Fitting a nanobody to an RNA 2',3'-cyclic phosphodiesterase

This site on the RNA 2',3'-cyclic phosphodiesterase from Candidatus Azambacteria poses a mixed chemical problem. Positively charged arginines sit among aromatic rings, beside loops that offer greasy side chains, acidic groups and exposed backbone. A binder has to pay for the water it strips from the polar groups while also fitting the nonpolar ones.

The target sequence is: MYMTKRLFVSIALPIEWQDVLMNYCEQFPLKDVRWTSKENIHITACFLGDAEEERTGEIKEKLKELCVRTAPFSLAFEKISFAPPGMQARMVWAVFEESNAYRRLVEEMQKELQSFLAVEPHKEIIPHATLARFKNPALAQEIDITKTQCALSAFDVRSVELMESRLDPAGVRYEKLETFPLSAYA

The starting nanobody is: DVQLVESGGGSVQAGGSLRLSCAASGRTSLFYSLAWFRQAPGKEREFVVAIGWTSGKSSYADSVKGRFTISVDNAKDTVYLQMNSLKPEDTAVYYCAAIVYPDYRYEDADYWGLGTQVTVSS

The predicted pose of the binder on its target:
């Protein structure tokens, strides 16, 4: 029997944004939600799913190769909103503005990793960080969470991280396996 | 909105077969995977099987391995569960569930159907 790891590629937010995002959400009477812990807030660039442990070296080599040819880029904060759009909401997102650089990175990553893992891209690539999940859709109907007191602007994406997701008694925990700098120049 | 409609449930004798369908509608292009869960009277809902919406890769609970087969037809946005060699212990309401943004726990699937009854008599 072989061991598997649940893997994803993430973009970290600036550390100071964690408190700003959580403090913004605390202004609203969001009842019965499951909050992402502050240290776990991130943007998922690519969800790889369950991968055999022996294959993490191949994944790391592909990520390194991609990242050395990718320039750092900026992501601009747009809003906090209920998500997903166009459906009954189940989540609260920090949403970022469309970025051609982000889209290309995500598409290239999915293409390079597809031969190892069964990951298929969503048609719509929306840069976001999940802040909460909930089961009662009435929350989104009763609360206007889109007020703009969240004074975040933009940050530079200078690396991506290969992460392992673990579930333990205290909840989901993420472990960073490796950081990959975006080291091309624009 | 997302809708999941299960069908194909019914009554069968032990050793028999049934084929369940889950027809999905709405923004199915966002689905990561679909899963079947089941719940017998007086018991907690339990995971049965999941399938990657695009990849077709599947993962089965130990209790159904070798007897149940899941498949997806993306042209029809429909998932099928072929259940063979049915046992009385398989008696339950079977629910289809969609996972759109996985958070690494299947019990937190994002959207659920209303279920279809499967009854296996001895």
């Amino acid at each position: 029997m072989y061991m598997t790891k649940r893997l994803f590629v993430s973009i970290a937010l600036p550390i100071e944004w964690q408190d700003v995002l959580m403090n913004y959400c605390e202004q609203f009477p969001l009842k019965d939600v499951r909050w992402t812990s502050k240290e776990n807030i991130h943007i998922t660039a690519c969800f790889l799913g369950d991968a055999e442990e022996e294959r993490t070296g191949e994944i790391k080599e592909k990520l390194k190769e991609l990242c050395v040819r990718t320039a750092p880029f900026s992501l601009a904060f747009e809003k906090i909103s209920f998500a997903p759009p166009g459906m009954q909401a189940r989540m609260v997102w920090a949403v970022f503005e469309e970025s051609n650089a982000y889209r290309r990175l995500v598409e290239e990553m999915q293409k390079e990793l597809q031969s190892f893992l069964a990951v298929e891209p969503h048609k719509e690539i929306i840069p976001h960080a999940t802040l909460a999940r909930f089961k009662n859709p009435a929350l989104a109907q009763e609360i206007d969470i889109t007020k703009t007191q969240c004074a975040l602007s933009a940050f530079d994406v200078r690396s991506v991280e290969l992460m392992e997701s673990r579930l333990d008694p205290a909840g989901v925990r993420y472990e960073k396996l490796e950081t990959f700098p975006l080291s091309a120049y624009a | 909105d997302v809708q999941l409609v299960e069908s194909g449930g019914g009554s069968v004798q032990a050793g028999g077969s049934l084929r369940l369908s889950c027809a999905a509608s709405g923004r199915t292009s966002l689905f990561y995977s679909l899963a079947w869960f089941r719940q017998a009277p007086g018991k907690e809902r339990e995971f049965v099987v999941a399938i990657g919406w695009t990849s077709g890769k599947s993962s089965y609970a130990d209790s159904v391995k070798g007897r149940f087969t899941i498949s997806v037809d993306n042209a029809k946005d429909t998932v099928y569960l072929q259940m063979n060699s049915l046992k009385p212990e398989d008696t339950a309401v079977y629910y289809c569930a969609a996972i759109v943004y996985p958070d690494y726990r299947y019990e937190d699937a994002d959207y659920w159907g209303l279920g279809t009854q499967v009854t296996v008599s001895s």

All structures and binding effects here are model predictions, and experiments might show something different. Residues are numbered sequentially along each chain, not by an antibody scheme. Each design makes one change to the template, meaning the best nanobody so far, and is compared with it.

1. Does Tyr111Met improve complementarity with the target? In the binder's CDR3 loop, Tyr111 rests on the target's Met87 and Arg90 and hydrogen bonds to the backbone of Gln88. No, predicted binding worsens. The variant cannot be placed reliably, so any explanation is tentative, but methionine has neither the ring nor the hydroxyl of tyrosine.

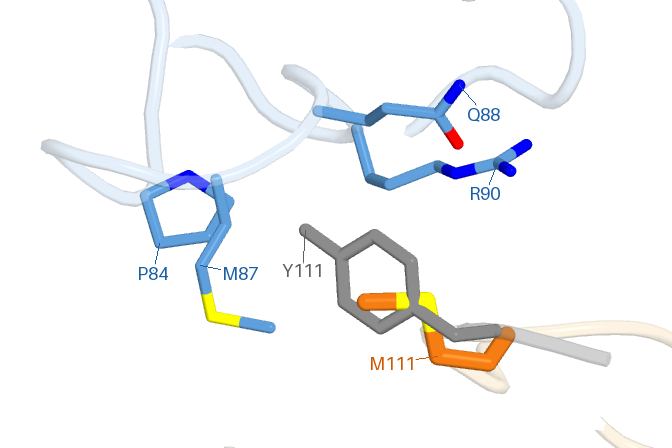
Tyr111Met near the target's Met87, Gln88 and Arg90, with the old side chain in gray, the new one in orange and target residues in blue. Only one of the repeated predictions is pictured each time, with dashes for its possible hydrogen bonds; a bond that most other predictions lack is treated as absent in the text.

2. Lys57 in the binder's CDR2 only grazes the target's Ala118, so does Lys57Arg help or hurt? It helps greatly in the model. Arginine hydrogen bonds to the target's Gln114 backbone, probably because its long, forked side chain reaches a carbonyl that lysine misses. The binder's CDR1 also gains contacts with the target's Pro85 and Glu124. This design becomes the template.

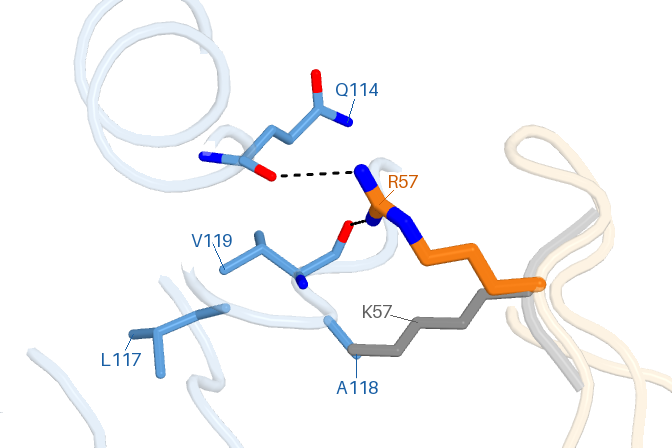
Lys57Arg by the target's Gln114 and Ala118, with the old binder overlaid on the new pose.

3. Which direction does binding move with Val100Ile? The binder's CDR3 valine sits against the target's Pro84, and its backbone hydrogen bonds to His122. Predicted binding moves sharply downward. The backbone bond survives, but the Pro84 contact goes and the nanobody shifts, suggesting little room for an extra carbon.

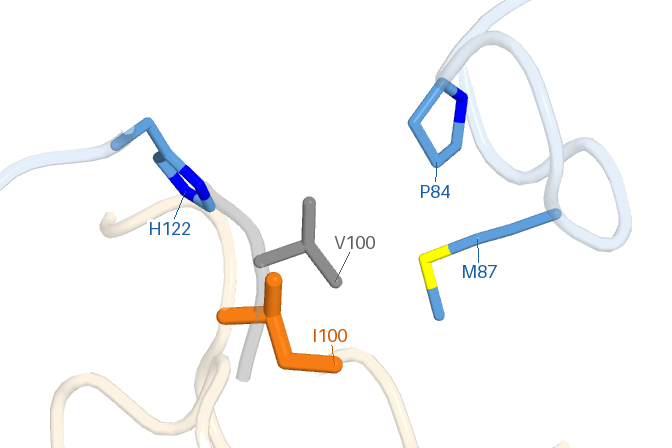
Val100Ile among the target's Pro84, Met87 and His122.

4. Asp103 in CDR3 forms salt bridges with the target's Arg34 and Arg133. Does the Asp103Val variant lose affinity? Yes, a great deal of predicted affinity is lost. Valine merely brushes the target's Phe47 and Arg133. The likely cost is putting a nonpolar group where two positive charges had a negative partner.

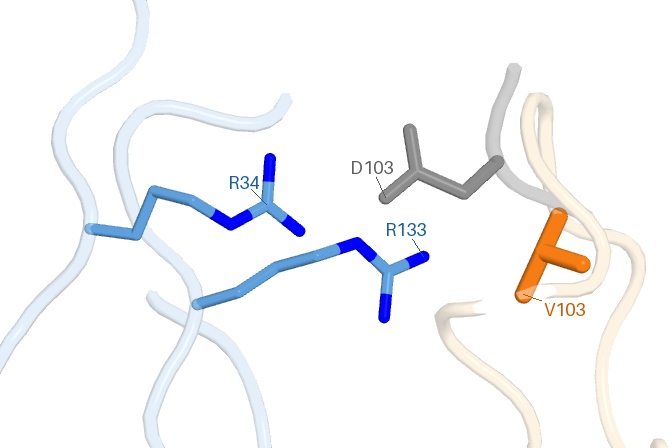
Asp103Val beside the target's Arg34 and Arg133.

5. What's the likely effect of Tyr111Asn? The template's tyrosine lies against the target's Met87, Gln88 and Arg90 and bonds to the Gln88 backbone. Likely a large loss in binding, with no dependable pose predicted. Asparagine can form hydrogen bonds, but it is probably too short and polar to replace the ring.

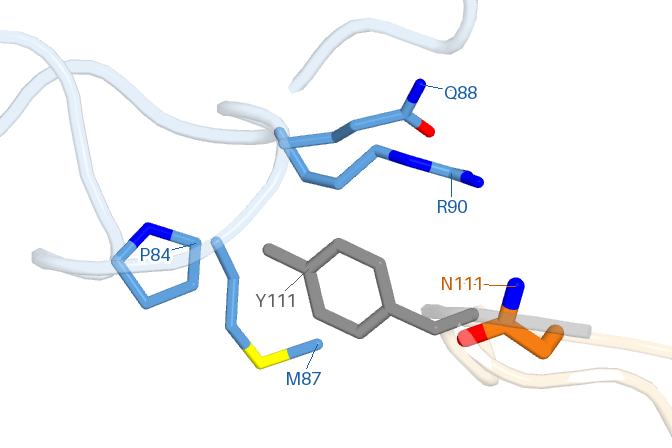
Tyr111Asn near the target's Met87, Gln88 and Arg90.

6. Does Thr54Ser make a better match to the target? This CDR2 threonine hydrogen bonds with the target's Glu120 and Pro121 backbone, and nestles against Pro121. No, computed binding is much worse. Serine touches Glu120 but makes neither bond, and several CDR1 contacts disappear. Threonine's methyl group may both pack and hold the hydroxyl in position.

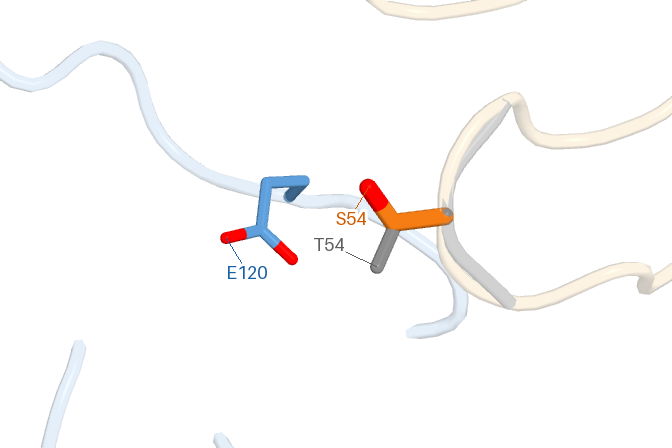
Thr54Ser at the target's Glu120, with the old binder overlaid on the new pose.

7. Does Val100Gly, which removes the binder side chain resting on the target's Pro84, help or hurt? It hurts badly in the prediction, and the model finds no convincing placement. Glycine may leave a gap and loosen the loop. Taken with the isoleucine result, this suggests a position that needs valine's particular size.

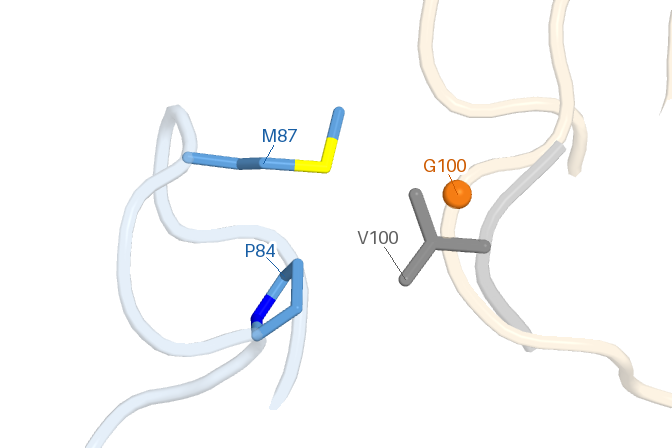
Val100Gly near the target's Pro84 and Met87.

8. Trp53 in CDR2 hydrogen bonds through its backbone to the target's Glu120. Which way does binding move with Trp53Arg? Steeply downward, the model predicts. Arginine finds no consistent partner, and the nanobody changes position. The contacts don't explain why this side chain matters, though tryptophan may support the loop's shape.

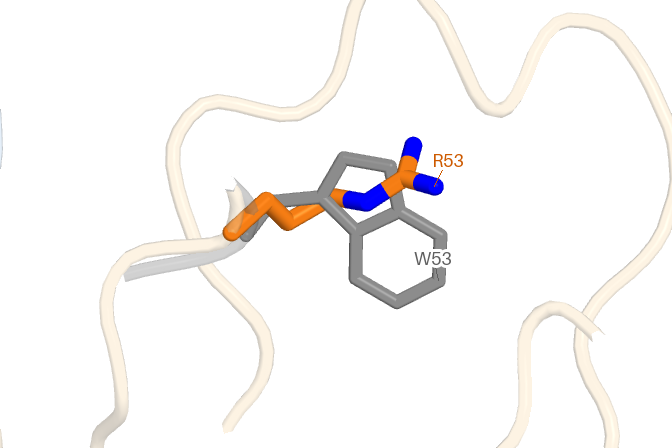
Trp53Arg, with the old binder overlaid on the new pose and no target residue close enough to draw.

9. Does the Ser29Tyr variant lose affinity? In the binder's CDR1, Ser29 uses both its side chain and its backbone to hydrogen bond with the target's Glu124. Yes, predicted affinity falls heavily, and the pose becomes uncertain. Tyrosine keeps a hydroxyl but carries it much farther out, on a ring that may not fit.

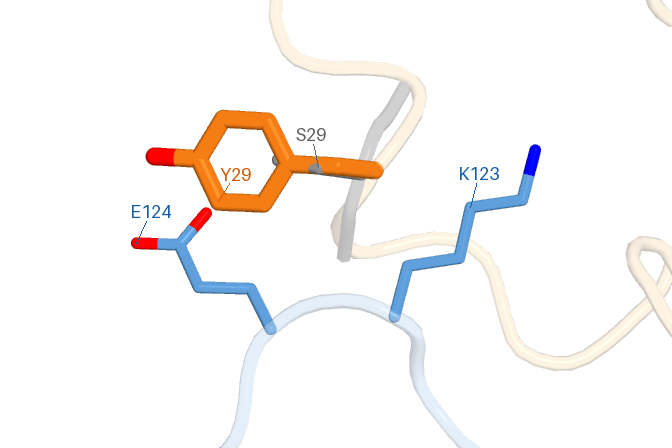
Ser29Tyr near the target's Lys123 and Glu124, with the variant overlaid on the earlier pose.

10. What's the likely effect of Tyr111Met now that the template carries Arg57? The binder's tyrosine still spans the target's Met87, Gln88 and Arg90. Likely a loss in binding again. Methionine makes only glancing contact with Met87, and the binder's neighboring Asp110 loses its backbone bond to Arg90. A flexible chain seems a poor substitute for this flat, hydrogen-bonding ring.

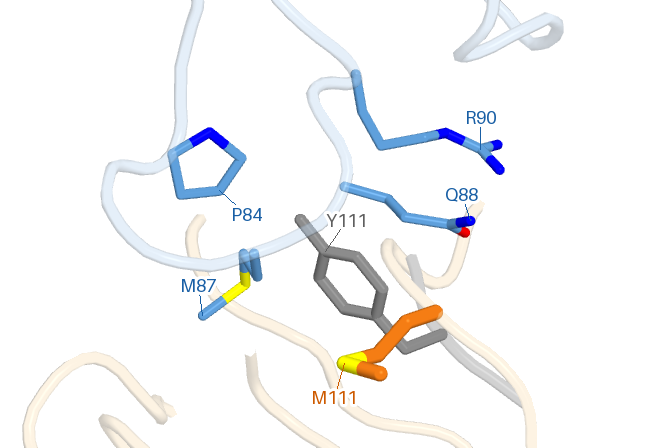
Tyr111Met in the Arg57 template, near the target's Met87, Gln88 and Arg90.

11. Does Arg105Gly improve complementarity? This CDR3 arginine leans on the target's Leu167 and lies close to the like charge of Arg34. Yes, predicted binding improves greatly. Glycine itself hardly reaches the target's Arg6 and Phe47. Elsewhere, some CDR1 contacts go, but the binder's Tyr32 gains hydrogen bonds to the Phe47 and Glu120 backbones, and its Ser59 bonds to Asp50. Shedding charge and bulk probably lets the loop settle differently. This design is the new template.

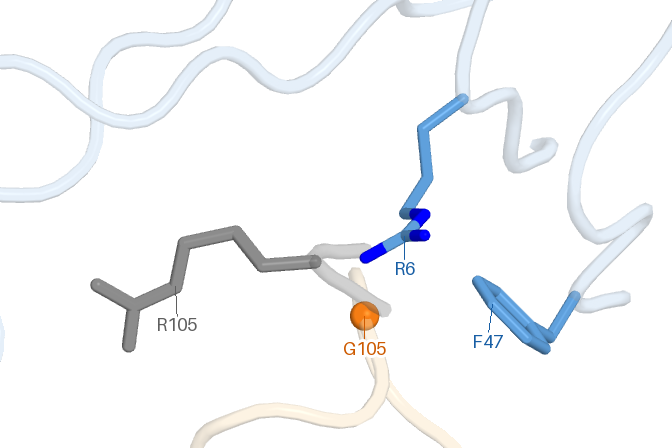
Arg105Gly near the target's Arg6 and Phe47, with the old binder overlaid on the new pose.

12. Pro102 in CDR3 lies against the target's Phe47 ring, so does Pro102Glu help or hurt? It hurts predicted binding severely. Glutamate only skims the target's Phe47 and His122, and the pose moves. The change probably costs both a rigid turn and a nonpolar partner for the ring.

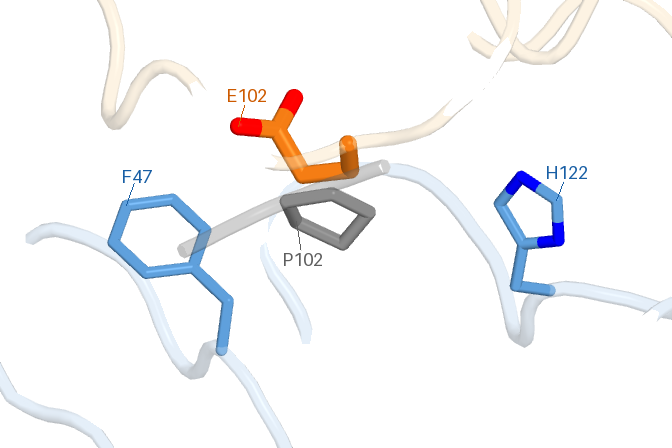
Pro102Glu beside the target's Phe47 and His122.

13. Which direction does binding move with Ser59Pro, which removes the CDR2 hydroxyl bonded to the target's Asp50? Nowhere much; the prediction stays about flat. Proline rests on the target's Leu117 instead, as does the binder's Arg57. New contacts appear to offset the lost bonds, and the template keeps its serine.

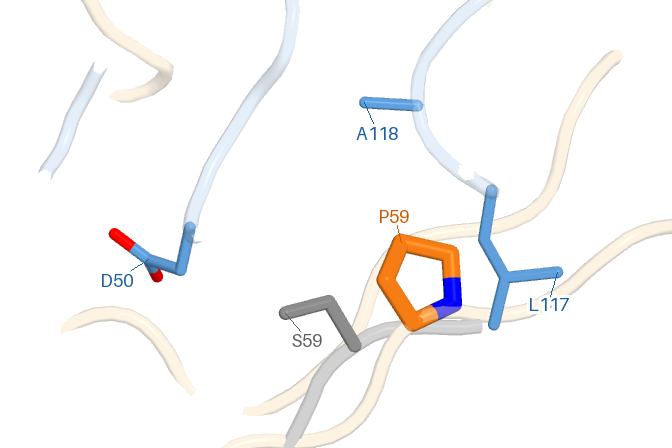
Ser59Pro among the target's Asp50, Leu117 and Ala118.

14. Asp110 in CDR3 forms a salt bridge with the target's Arg133 and a backbone hydrogen bond to Arg90. Does the Asp110Leu variant lose affinity? Yes, the modelled loss is large. Leucine keeps the backbone bond but cannot form the salt bridge, which points to the charge as the important feature.

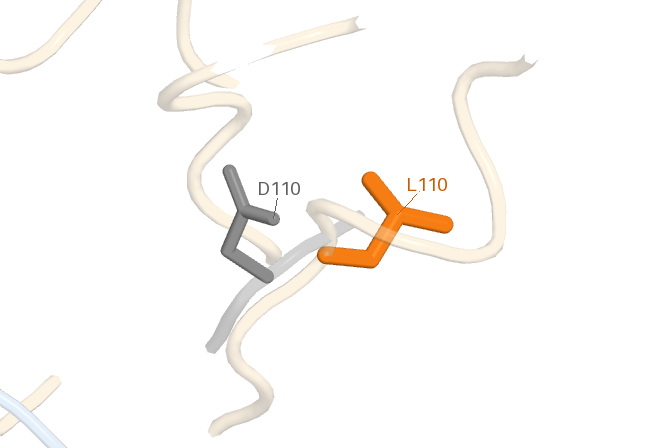
Asp110Leu, with the old binder overlaid on the new pose and no target residue close enough to draw.

15. What's the likely effect of Gly105His, where the binder's glycine scarcely meets the target's Arg6 and Phe47? Likely a large loss in binding. Histidine touches the target's Arg6, Ser165, Arg166, Leu167 and Val172 and hydrogen bonds to Ser165, yet the binder's Tyr32 loses its bond to Phe47, and Ser59 its bond to Asp50. Since glycine outperforms both arginine and histidine, bulk here may disturb the wider fit.

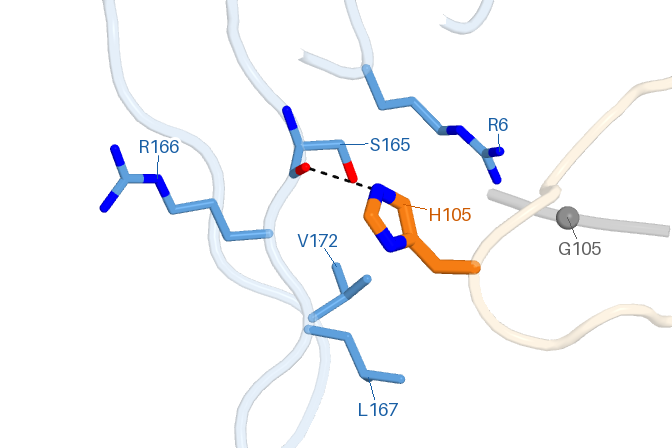
Gly105His among the target's Arg6, Ser165, Leu167 and Val172.

16. Does Asp108Asn improve the fit? In the template, this CDR3 aspartate lies against the target's Arg133 and bonds to it through the backbone. No, predicted binding is essentially unchanged. Asparagine preserves both contacts, and neither seems to need a charge. The template keeps its aspartate.

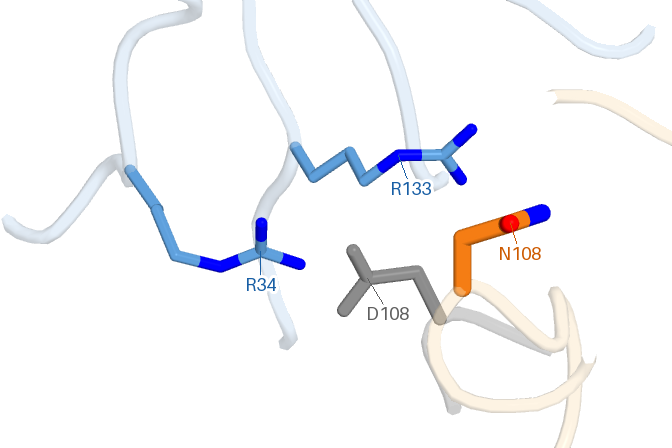
Asp108Asn near the target's Arg34 and Arg133.

The best design overall carries Lys57Arg and Arg105Gly. It has a confidently modelled interface and is predicted to bind far better than the starting nanobody.

Its sequence is: DVQLVESGGGSVQAGGSLRLSCAASGRTSLFYSLAWFRQAPGKEREFVVAIGWTSGRSSYADSVKGRFTISVDNAKDTVYLQMNSLKPEDTAVYYCAAIVYPDYGYEDADYWGLGTQVTVSS

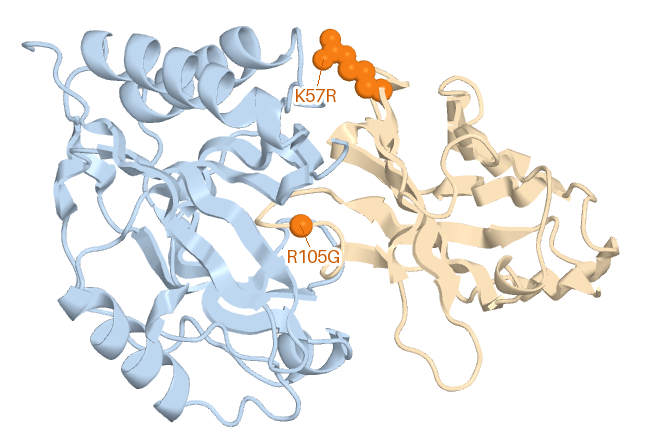
The final complex, with the target in pale blue, the binder in pale orange and the changed side chains as orange spheres.

So what does this target want? The predictions favor a binder whose CDR3 carries much of the interface. Its Asp103 and Asp110 supply negative charge for the target's Arg133, and nonpolar replacements fare badly. Its Val100, Pro102 and Tyr111 supply closely fitted shapes against the target's Met87, Phe47 and Arg90. The binder's Tyr101 and Tyr104 also pack widely, though neither is varied here.

In CDR2, the predictions favor Arg57 reaching the target's backbone, Thr54 against Pro121, and keeping Trp53. Binder positions 59 and 108 tolerate the substitutions tried. The things to avoid are a large ring at binder position 29 and bulk or positive charge at 105, where the model prefers no side chain at all.